Q: A phenylalanine on one of the target's helices lies amid the side chains of a nanobody. The target is a bacterial polymerase beta nucleotidyltransferase domain-containing protein.

Its sequence: MISDTEREAIIQCARKFGASRVYLFGSCTQKERGYHDIDIAVEGIPPHRFFKFYAEVMRQLNQPVDVIDLSEQNPLAQLVKERGIVIYG

The starting nanobody: QVQLQESGGGLVQAGGSLRLSCAASGNTFGINMMGWYRQAPGKEREFVAGIYRGAPTYADSVKGRFTISRDNAKNTVYLQMNSLKPEDTAVYYCAAKKRFPGGDYWGQGTQVTVSS

Here is the predicted structure of the unmutated complex.
Amino acid sequence: MISDTEREAIIQCARKFGASRVYLFGSCTQKERGYHDIDIAVEGIPPHRFFKFYAEVMRQLNQPVDVIDLSEQNPLAQLVKERGIVIYG
Amino acid sequence: QVQLQESGGGLVQAGGSLRLSCAASGNTFGINMMGWYRQAPGKEREFVAGIYRGAPTYADSVKGRFTISRDNAKNTVYLQMNSLKPEDTAVYYCAAKKRFPGGDYWGQGTQVTVSS
Repeated sequence: MISDTEREAIIQCARKFGASRVYLFGSCTQKERGYHDIDIAVEGIPPHRFFKFYAEVMRQLNQPVDVIDLSEQNPLAQLVKERGIVIYG
Repeated sequence: QVQLQESGGGLVQAGGSLRLSCAASGNTFGINMMGWYRQAPGKEREFVAGIYRGAPTYADSVKGRFTISRDNAKNTVYLQMNSLKPEDTAVYYCAAKKRFPGGDYWGQGTQVTVSS
């Protein structure tokens, strides 16, 4: 499970860049953390702002982060929406 | 596996221009984001410019001077750097991301040095 500090940083970035919803998914949603990336999925960030959102999240989180955009066609979208943890929106 | 090969760095006088290239090779399926970061000595790596689904994005410090473009057929991204300043001196790193988890890739970096 990600820390409260990490969660708050993601929420602040989501708000700043206009996300409508953010999910956590993958191993970072479990109680015990290994060396896995922080996996997040976002909705609502327009393409011209997405790269800056990603760069800012990567800068604020000192751990590897993986961001997927649910606004584009993505084979994981349904699974993330069904099993992911909503942390914003 | 994706390999990123940067080229076009070098020494240039202030006010001059350089064009960086970064070619992606290997298993390039799903790359949806390519761009450039830079790191000057003693500083953190910072975002410069990127392109995502055809939409370019720039750091404020380079807007109006740098232009990013992508050749999707070649999986190559270009950074046209005009009106260069000494503060643009850094190692420039190409980055690529796949739309799937676990798909972040970095080049080895190319040195850009701008003399006054």

How do they meet?

A: Numbering each chain sequentially, that residue is target F51, and binder M33, Y37 and F47 rest against it. Nearby, the target presents hydrophobic F50, Y54 and M58 and acidic D66, D69 and E72. All structures and outcomes here are computed, with nothing measured. Each variant is compared with the parent, the best design so far.

Q: What about I51P, R99Y and D104E? Binder I51 in CDR2 grazes target F51. In CDR3, the R99 backbone hydrogen-bonds to target N74, and D104 bonds to target Y54 near the like-charged D66.

A: The variant ranks far lower, with no reliable pose. Proline may distort the CDR2 strand, but the mutations can't be separated.

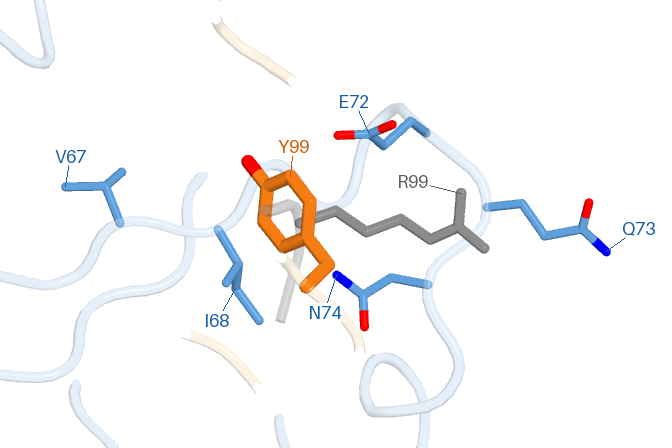
R99Y laid onto the parent's pose, with the old side chain gray, the new one orange, and target V67, I68, E72, Q73 and N74 blue. Dashes in these pictures mark polar contacts in a single prediction; a bond that most other predictions lack is treated as absent in the text.

Q: And G35I with P101G? Binder G35 in CDR1 only brushes target F51, while P101 in CDR3 sits against target F25, I68 and L76.

A: The pair is expected to hurt. Its placement is uncertain, so crowding by isoleucine and a looser CDR3 are only possibilities.

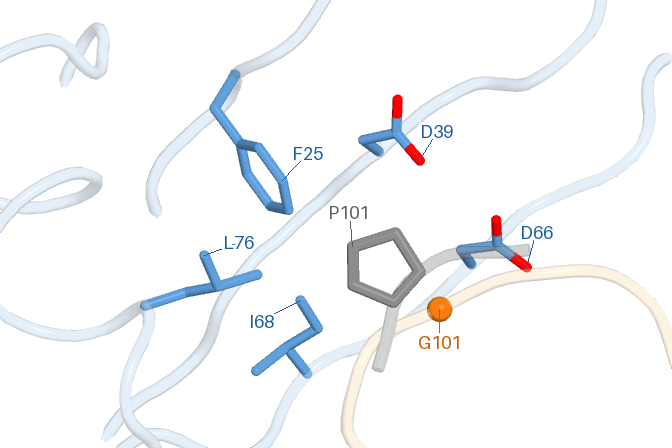
P101G beside target F25, D66, I68 and L76.

Q: What if that glycine by target F51 changes through G35D, while D104G removes the side chain bonded to target Y54?

A: This is predicted to diminish binding greatly. No dependable complex emerges, though burying a charge beside a phenyl ring would plausibly be costly.

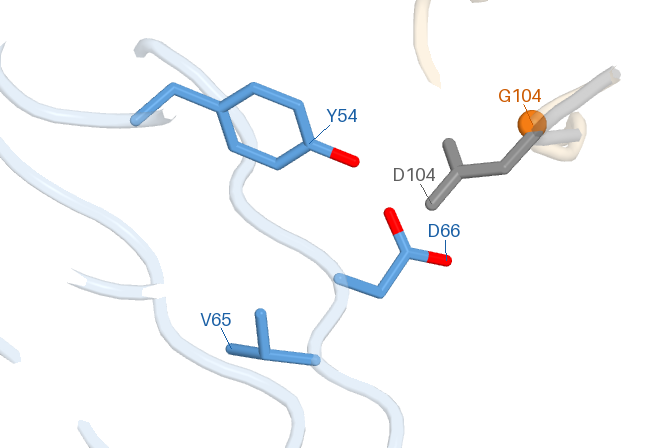
D104G on the parent's pose, near target Y54, V65 and D66.

Q: Binder Y52 in CDR2 lies against target P47, F50 and D69 and hydrogen-bonds to D69 and E72. How does Y52H fare?

A: It is far inferior by the score. Its contacts are unresolved, but the smaller histidine probably can't both cover that surface and reach the acids.

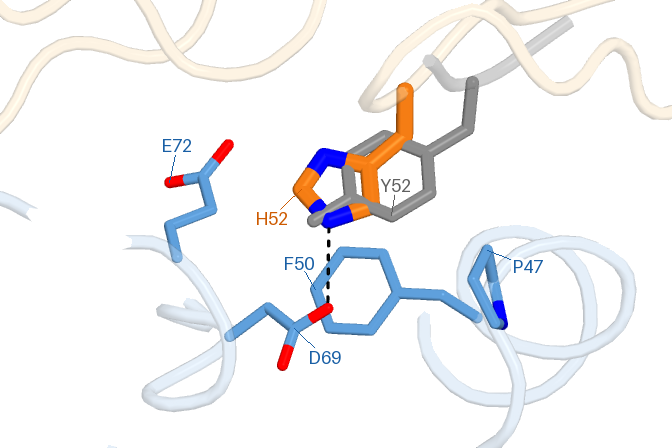
Y52H with target P47, F50, D69 and E72.

Q: Suppose Y52E replaces that tyrosine, alongside G50D and A59S in CDR2? Binder G50 skims target F51, and A59 has no lasting contact.

A: That ranks far lower and can't be placed reliably. The new carboxylates may suit neither the target's phenylalanines nor its acids.

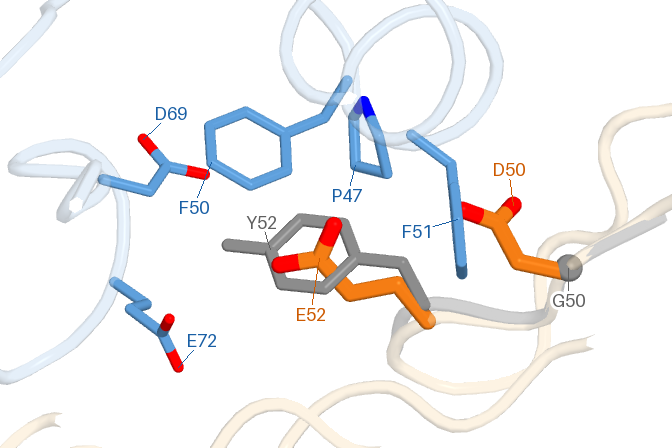
Y52E and G50D on the parent's pose, with target P47, F50, F51, D69 and E72.

Q: How about G50W, Y52F and R99S? These change the glycine by target F51, the tyrosine bonded to target D69 and E72, and the arginine whose backbone meets target N74.

A: They are expected to hurt badly. The pose is unclear, but phenylalanine lacks the hydrogen-bonding hydroxyl, and tryptophan may not fit where glycine does.

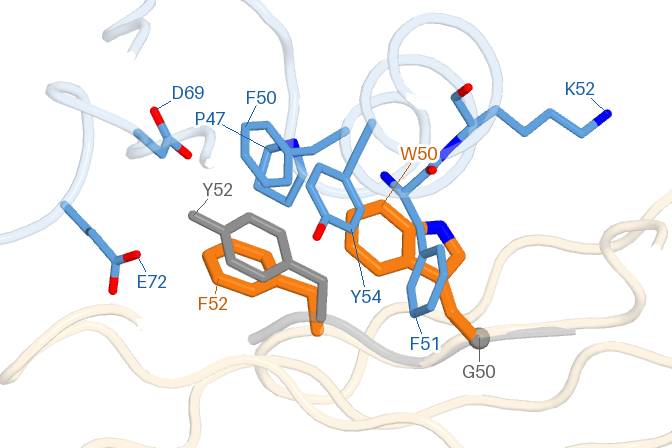
Y52F and G50W on the parent's pose, near target F50, F51, D69 and E72.

Q: And Y52R with D104G, altering the binder's links to target D69, E72 and Y54?

A: The variant is far inferior by the score, with no trustworthy pose. Arginine complements acids in charge, but may be a poor substitute for a fitted ring. D104G could contribute too.

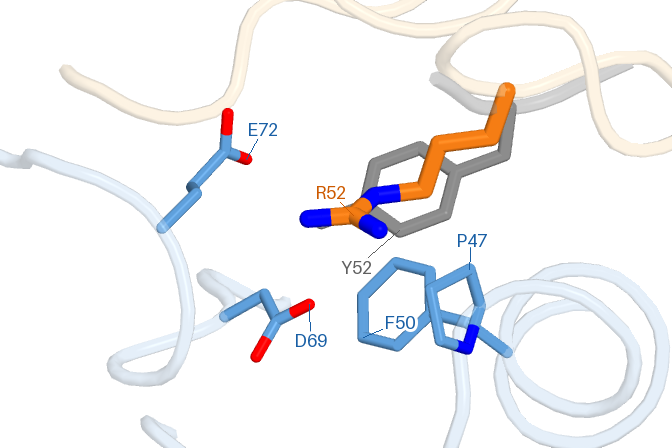
Y52R on the parent's pose, among target P47, F50, D69 and E72.

Q: What does G35I do alone, at the glycine grazing target F51?

A: It is predicted to diminish binding sharply. No clear pose shows why, though this parent may lack room for a branched side chain there.

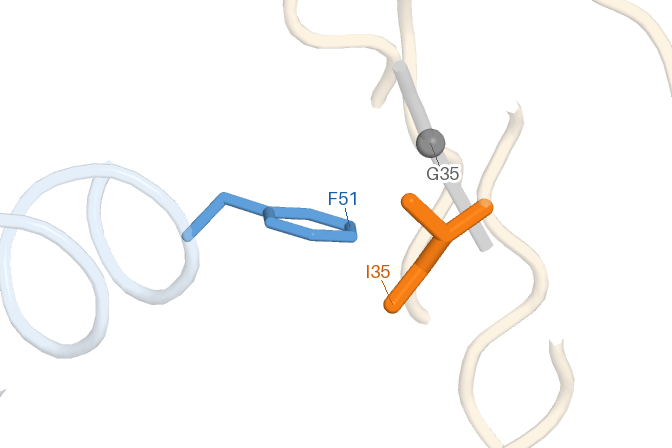
G35I next to target F51.

Q: What of N32K, G50L and I51L? Binder N32 in CDR1 hydrogen-bonds to target E72, and the other two lightly touch target F51.

A: The set ranks far lower, and its contacts are uncertain. Lysine could in principle pair with the acid, but its length, or the bulk at binder position 50, may interfere.

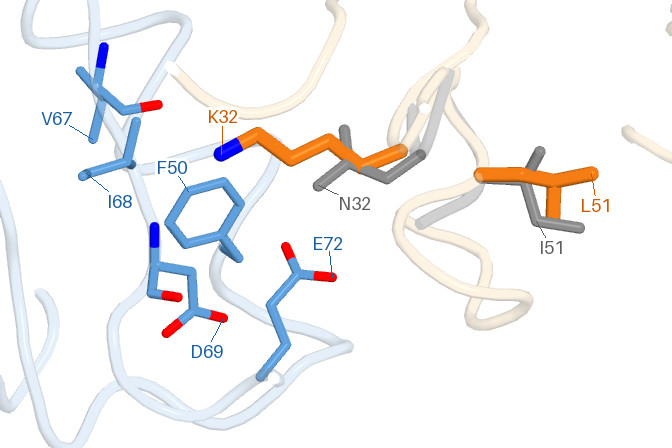
N32K and I51L on the parent's pose, with target F50, V67, I68, D69 and E72.

Q: And I51L with A59H and G102Y? Binder I51 brushes target F51, A59 has no steady partner, and the G102 backbone in CDR3 bonds to target D66.

A: This is expected to hurt greatly. The complex is poorly defined, but one possibility is that the loop needs glycine's backbone freedom to make that bond.

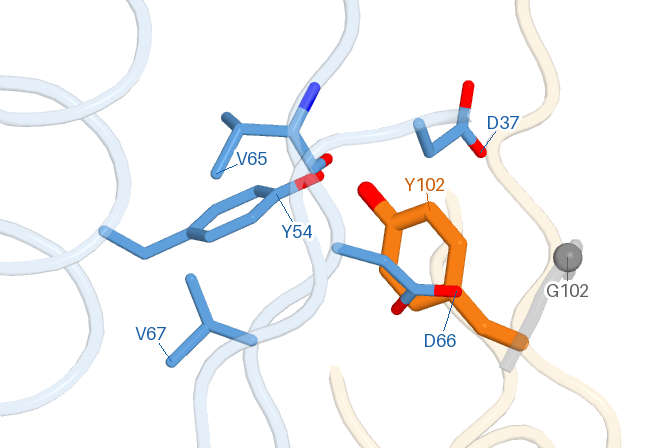
G102Y on the parent's pose, near target D37, Y54, V65, D66 and V67.

Q: How do Y52F, F100W and G103Y fare? Binder Y52 bonds to target D69 and E72, F100 leans on target P75, and G103 just reaches target D66.

A: They are far inferior by the score, without a credible pose. The missing hydroxyl or the bulkier CDR3 could be responsible.

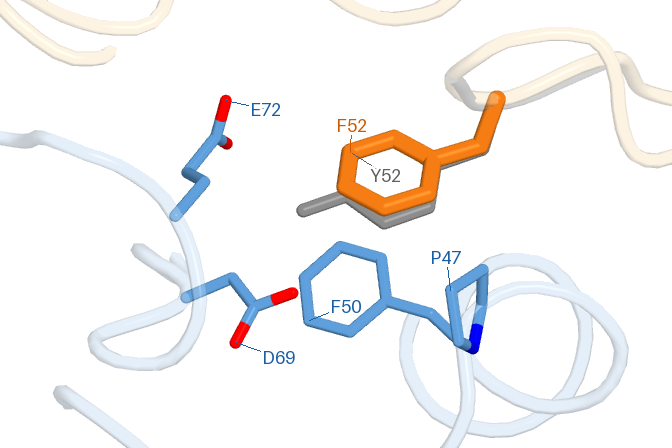
Y52F on the parent's pose, facing target P47, F50, D69 and E72.

Q: What about F100S, P101G and D104L? Binder F100 and P101 cover target P75, F25, I68 and L76, and D104 bonds to target Y54 close to D66.

A: This ranks higher and becomes the parent. Binder L104 nestles against target Y54 and M58, while S100 and G101 make only glancing contacts. The binder's G103 backbone gains a bond to target D66, although K97 loses its salt bridge to that acid and its packing against target V67. Trading a repelled charge for hydrophobic contact is a plausible reason, but no mutation is isolated.

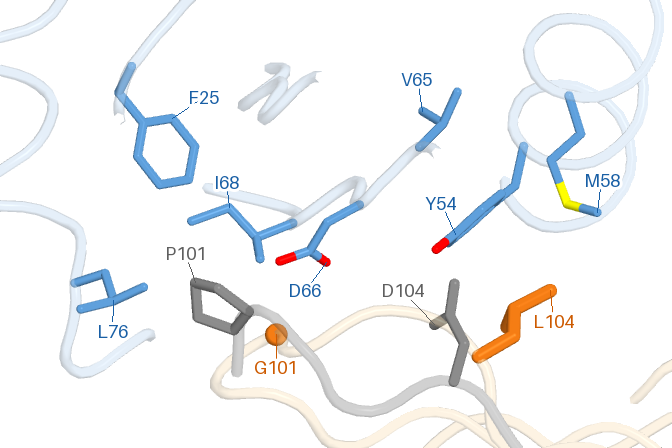
P101G and D104L with target F25, Y54, M58, D66, I68 and L76.

Q: Binder T57 in CDR2 hydrogen-bonds to the backbone of target H48 and touches target K52. What does T57A do?

A: It is predicted to boost binding and is carried forward. Alanine keeps the K52 contact but loses the bond, and binder K97 loses its bond to the target V67 backbone. These contacts don't explain the gain.

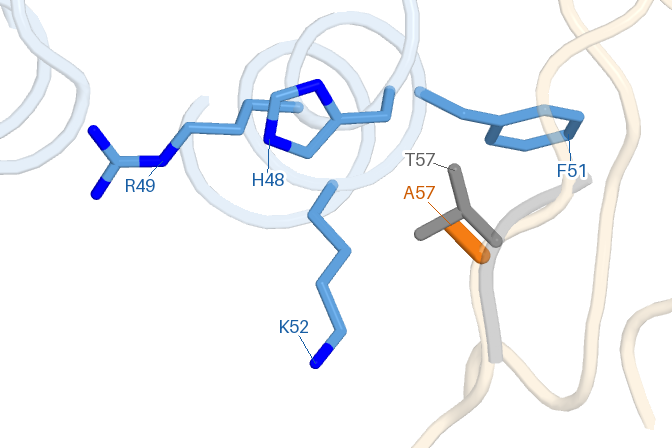
T57A beside target H48, R49, F51 and K52.

Q: And M33G with G35I in CDR1? Binder M33 lies against target F50, F51 and Y54, while G35 hardly reaches F51.

A: The pair is far superior by the score and makes the new parent. Binder I35 now presses on target F51, as do Y52 and K97, and K97 regains its bond to target V67. Binder Y37 leaves F51, and D60 loses its salt bridge to target K52. Since G35I alone ranks far lower in the starting design, removing methionine probably makes room for isoleucine. However, M33G is never tried alone, and the parent has also changed elsewhere.

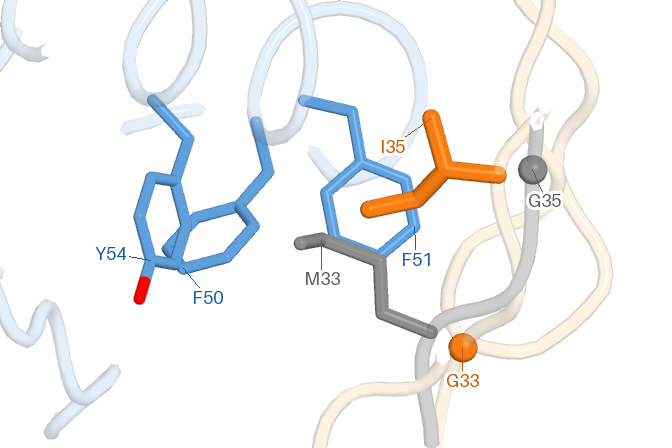
M33G and G35I with target F50, F51 and Y54.

Q: Binder G33 now only skims target F51. What about G33N?

A: It ranks far lower. Asparagine rests on F51, and contacts shift elsewhere: binder E44 gains one with target R59, for instance, while binder Y52 loses its bond to target E72 and binder F47 leaves target A55. A polar group in this hydrophobic spot may unsettle the fit.

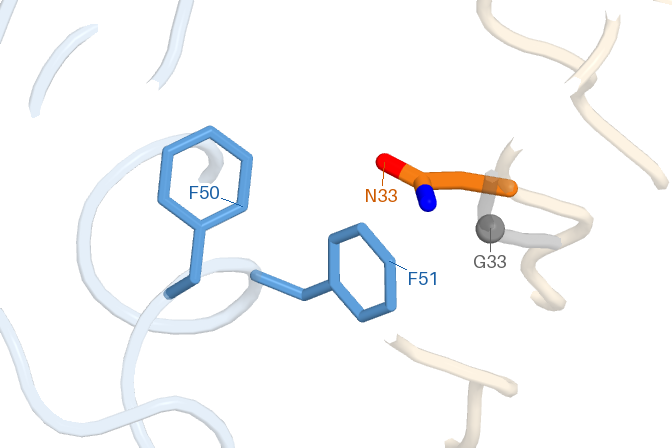
G33N beside target F50 and F51.

Q: How about N32I with Y52W? Both old residues hydrogen-bond to target E72, and Y52 also meets target P47, F50, F51 and D69.

A: They are predicted to diminish binding greatly. Tryptophan keeps the packing and the bond to D69, but I32 has no stable contact, and neither bonds to E72. That loss is the likely cost.

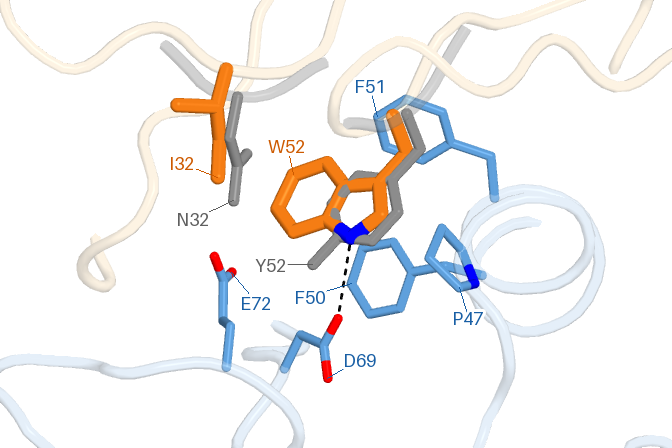
Y52W and N32I with target P47, F50, F51, D69 and E72.

Q: And R53T, K97S and L104I? Binder R53 in CDR2 forms salt bridges with target D69 and E72. K97 lies along target F50, F51 and Y54 and bonds to V67, and L104 touches target Y54 and M58.

A: These are expected to hurt severely, so the parent stays. No pose is reliable, but the shorter side chains at binder 53 and 97 probably give up both charge pairing and packing.

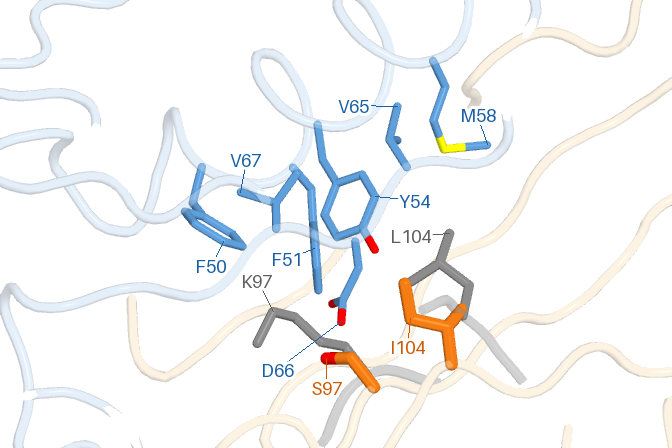
K97S and L104I on the parent's pose, with target F50, F51, Y54, M58 and V67.

Q: Which design is best overall?

A: The one carrying M33G, G35I, T57A, F100S, P101G and D104L. It ranks far higher than the start and has a confidently predicted interface.

Its sequence: QVQLQESGGGLVQAGGSLRLSCAASGNTFGINGMIWYRQAPGKEREFVAGIYRGAPAYADSVKGRFTISRDNAKNTVYLQMNSLKPEDTAVYYCAAKKRSGGGLYWGQGTQVTVSS

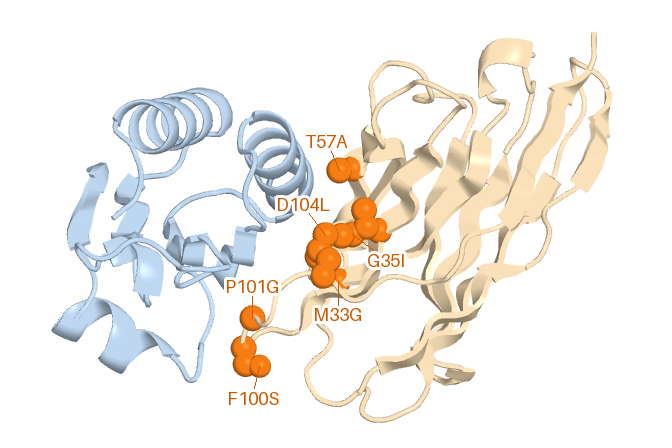
The final complex, with the target pale blue, the binder pale orange, and side chains that differ from the start as orange spheres.

Q: So what does this target want from a binder?

A: The predictions favor a fitted hydrophobic surround for target F51, built from binder I35, F47, Y52 and the long stem of K97, with glycine at 33 apparently leaving room. They favor leucine at binder 104 against target Y54 and M58, with framework Y37 and W106 also covering M58.

Target D69 and E72 are best served by hydrogen-bond donors and positive charge, supplied by binder Y52, N32 and R53. Target D66 takes backbone bonds from binder G102 and G103.

The predictions argue against replacing binder Y52, putting asparagine at 33, or adding I35 while M33 remains. Bulk or charge at binder 50, large rings at 102 or 103, and shorter side chains at 53 and 97 also look unfavorable, though that evidence comes only from combined mutations.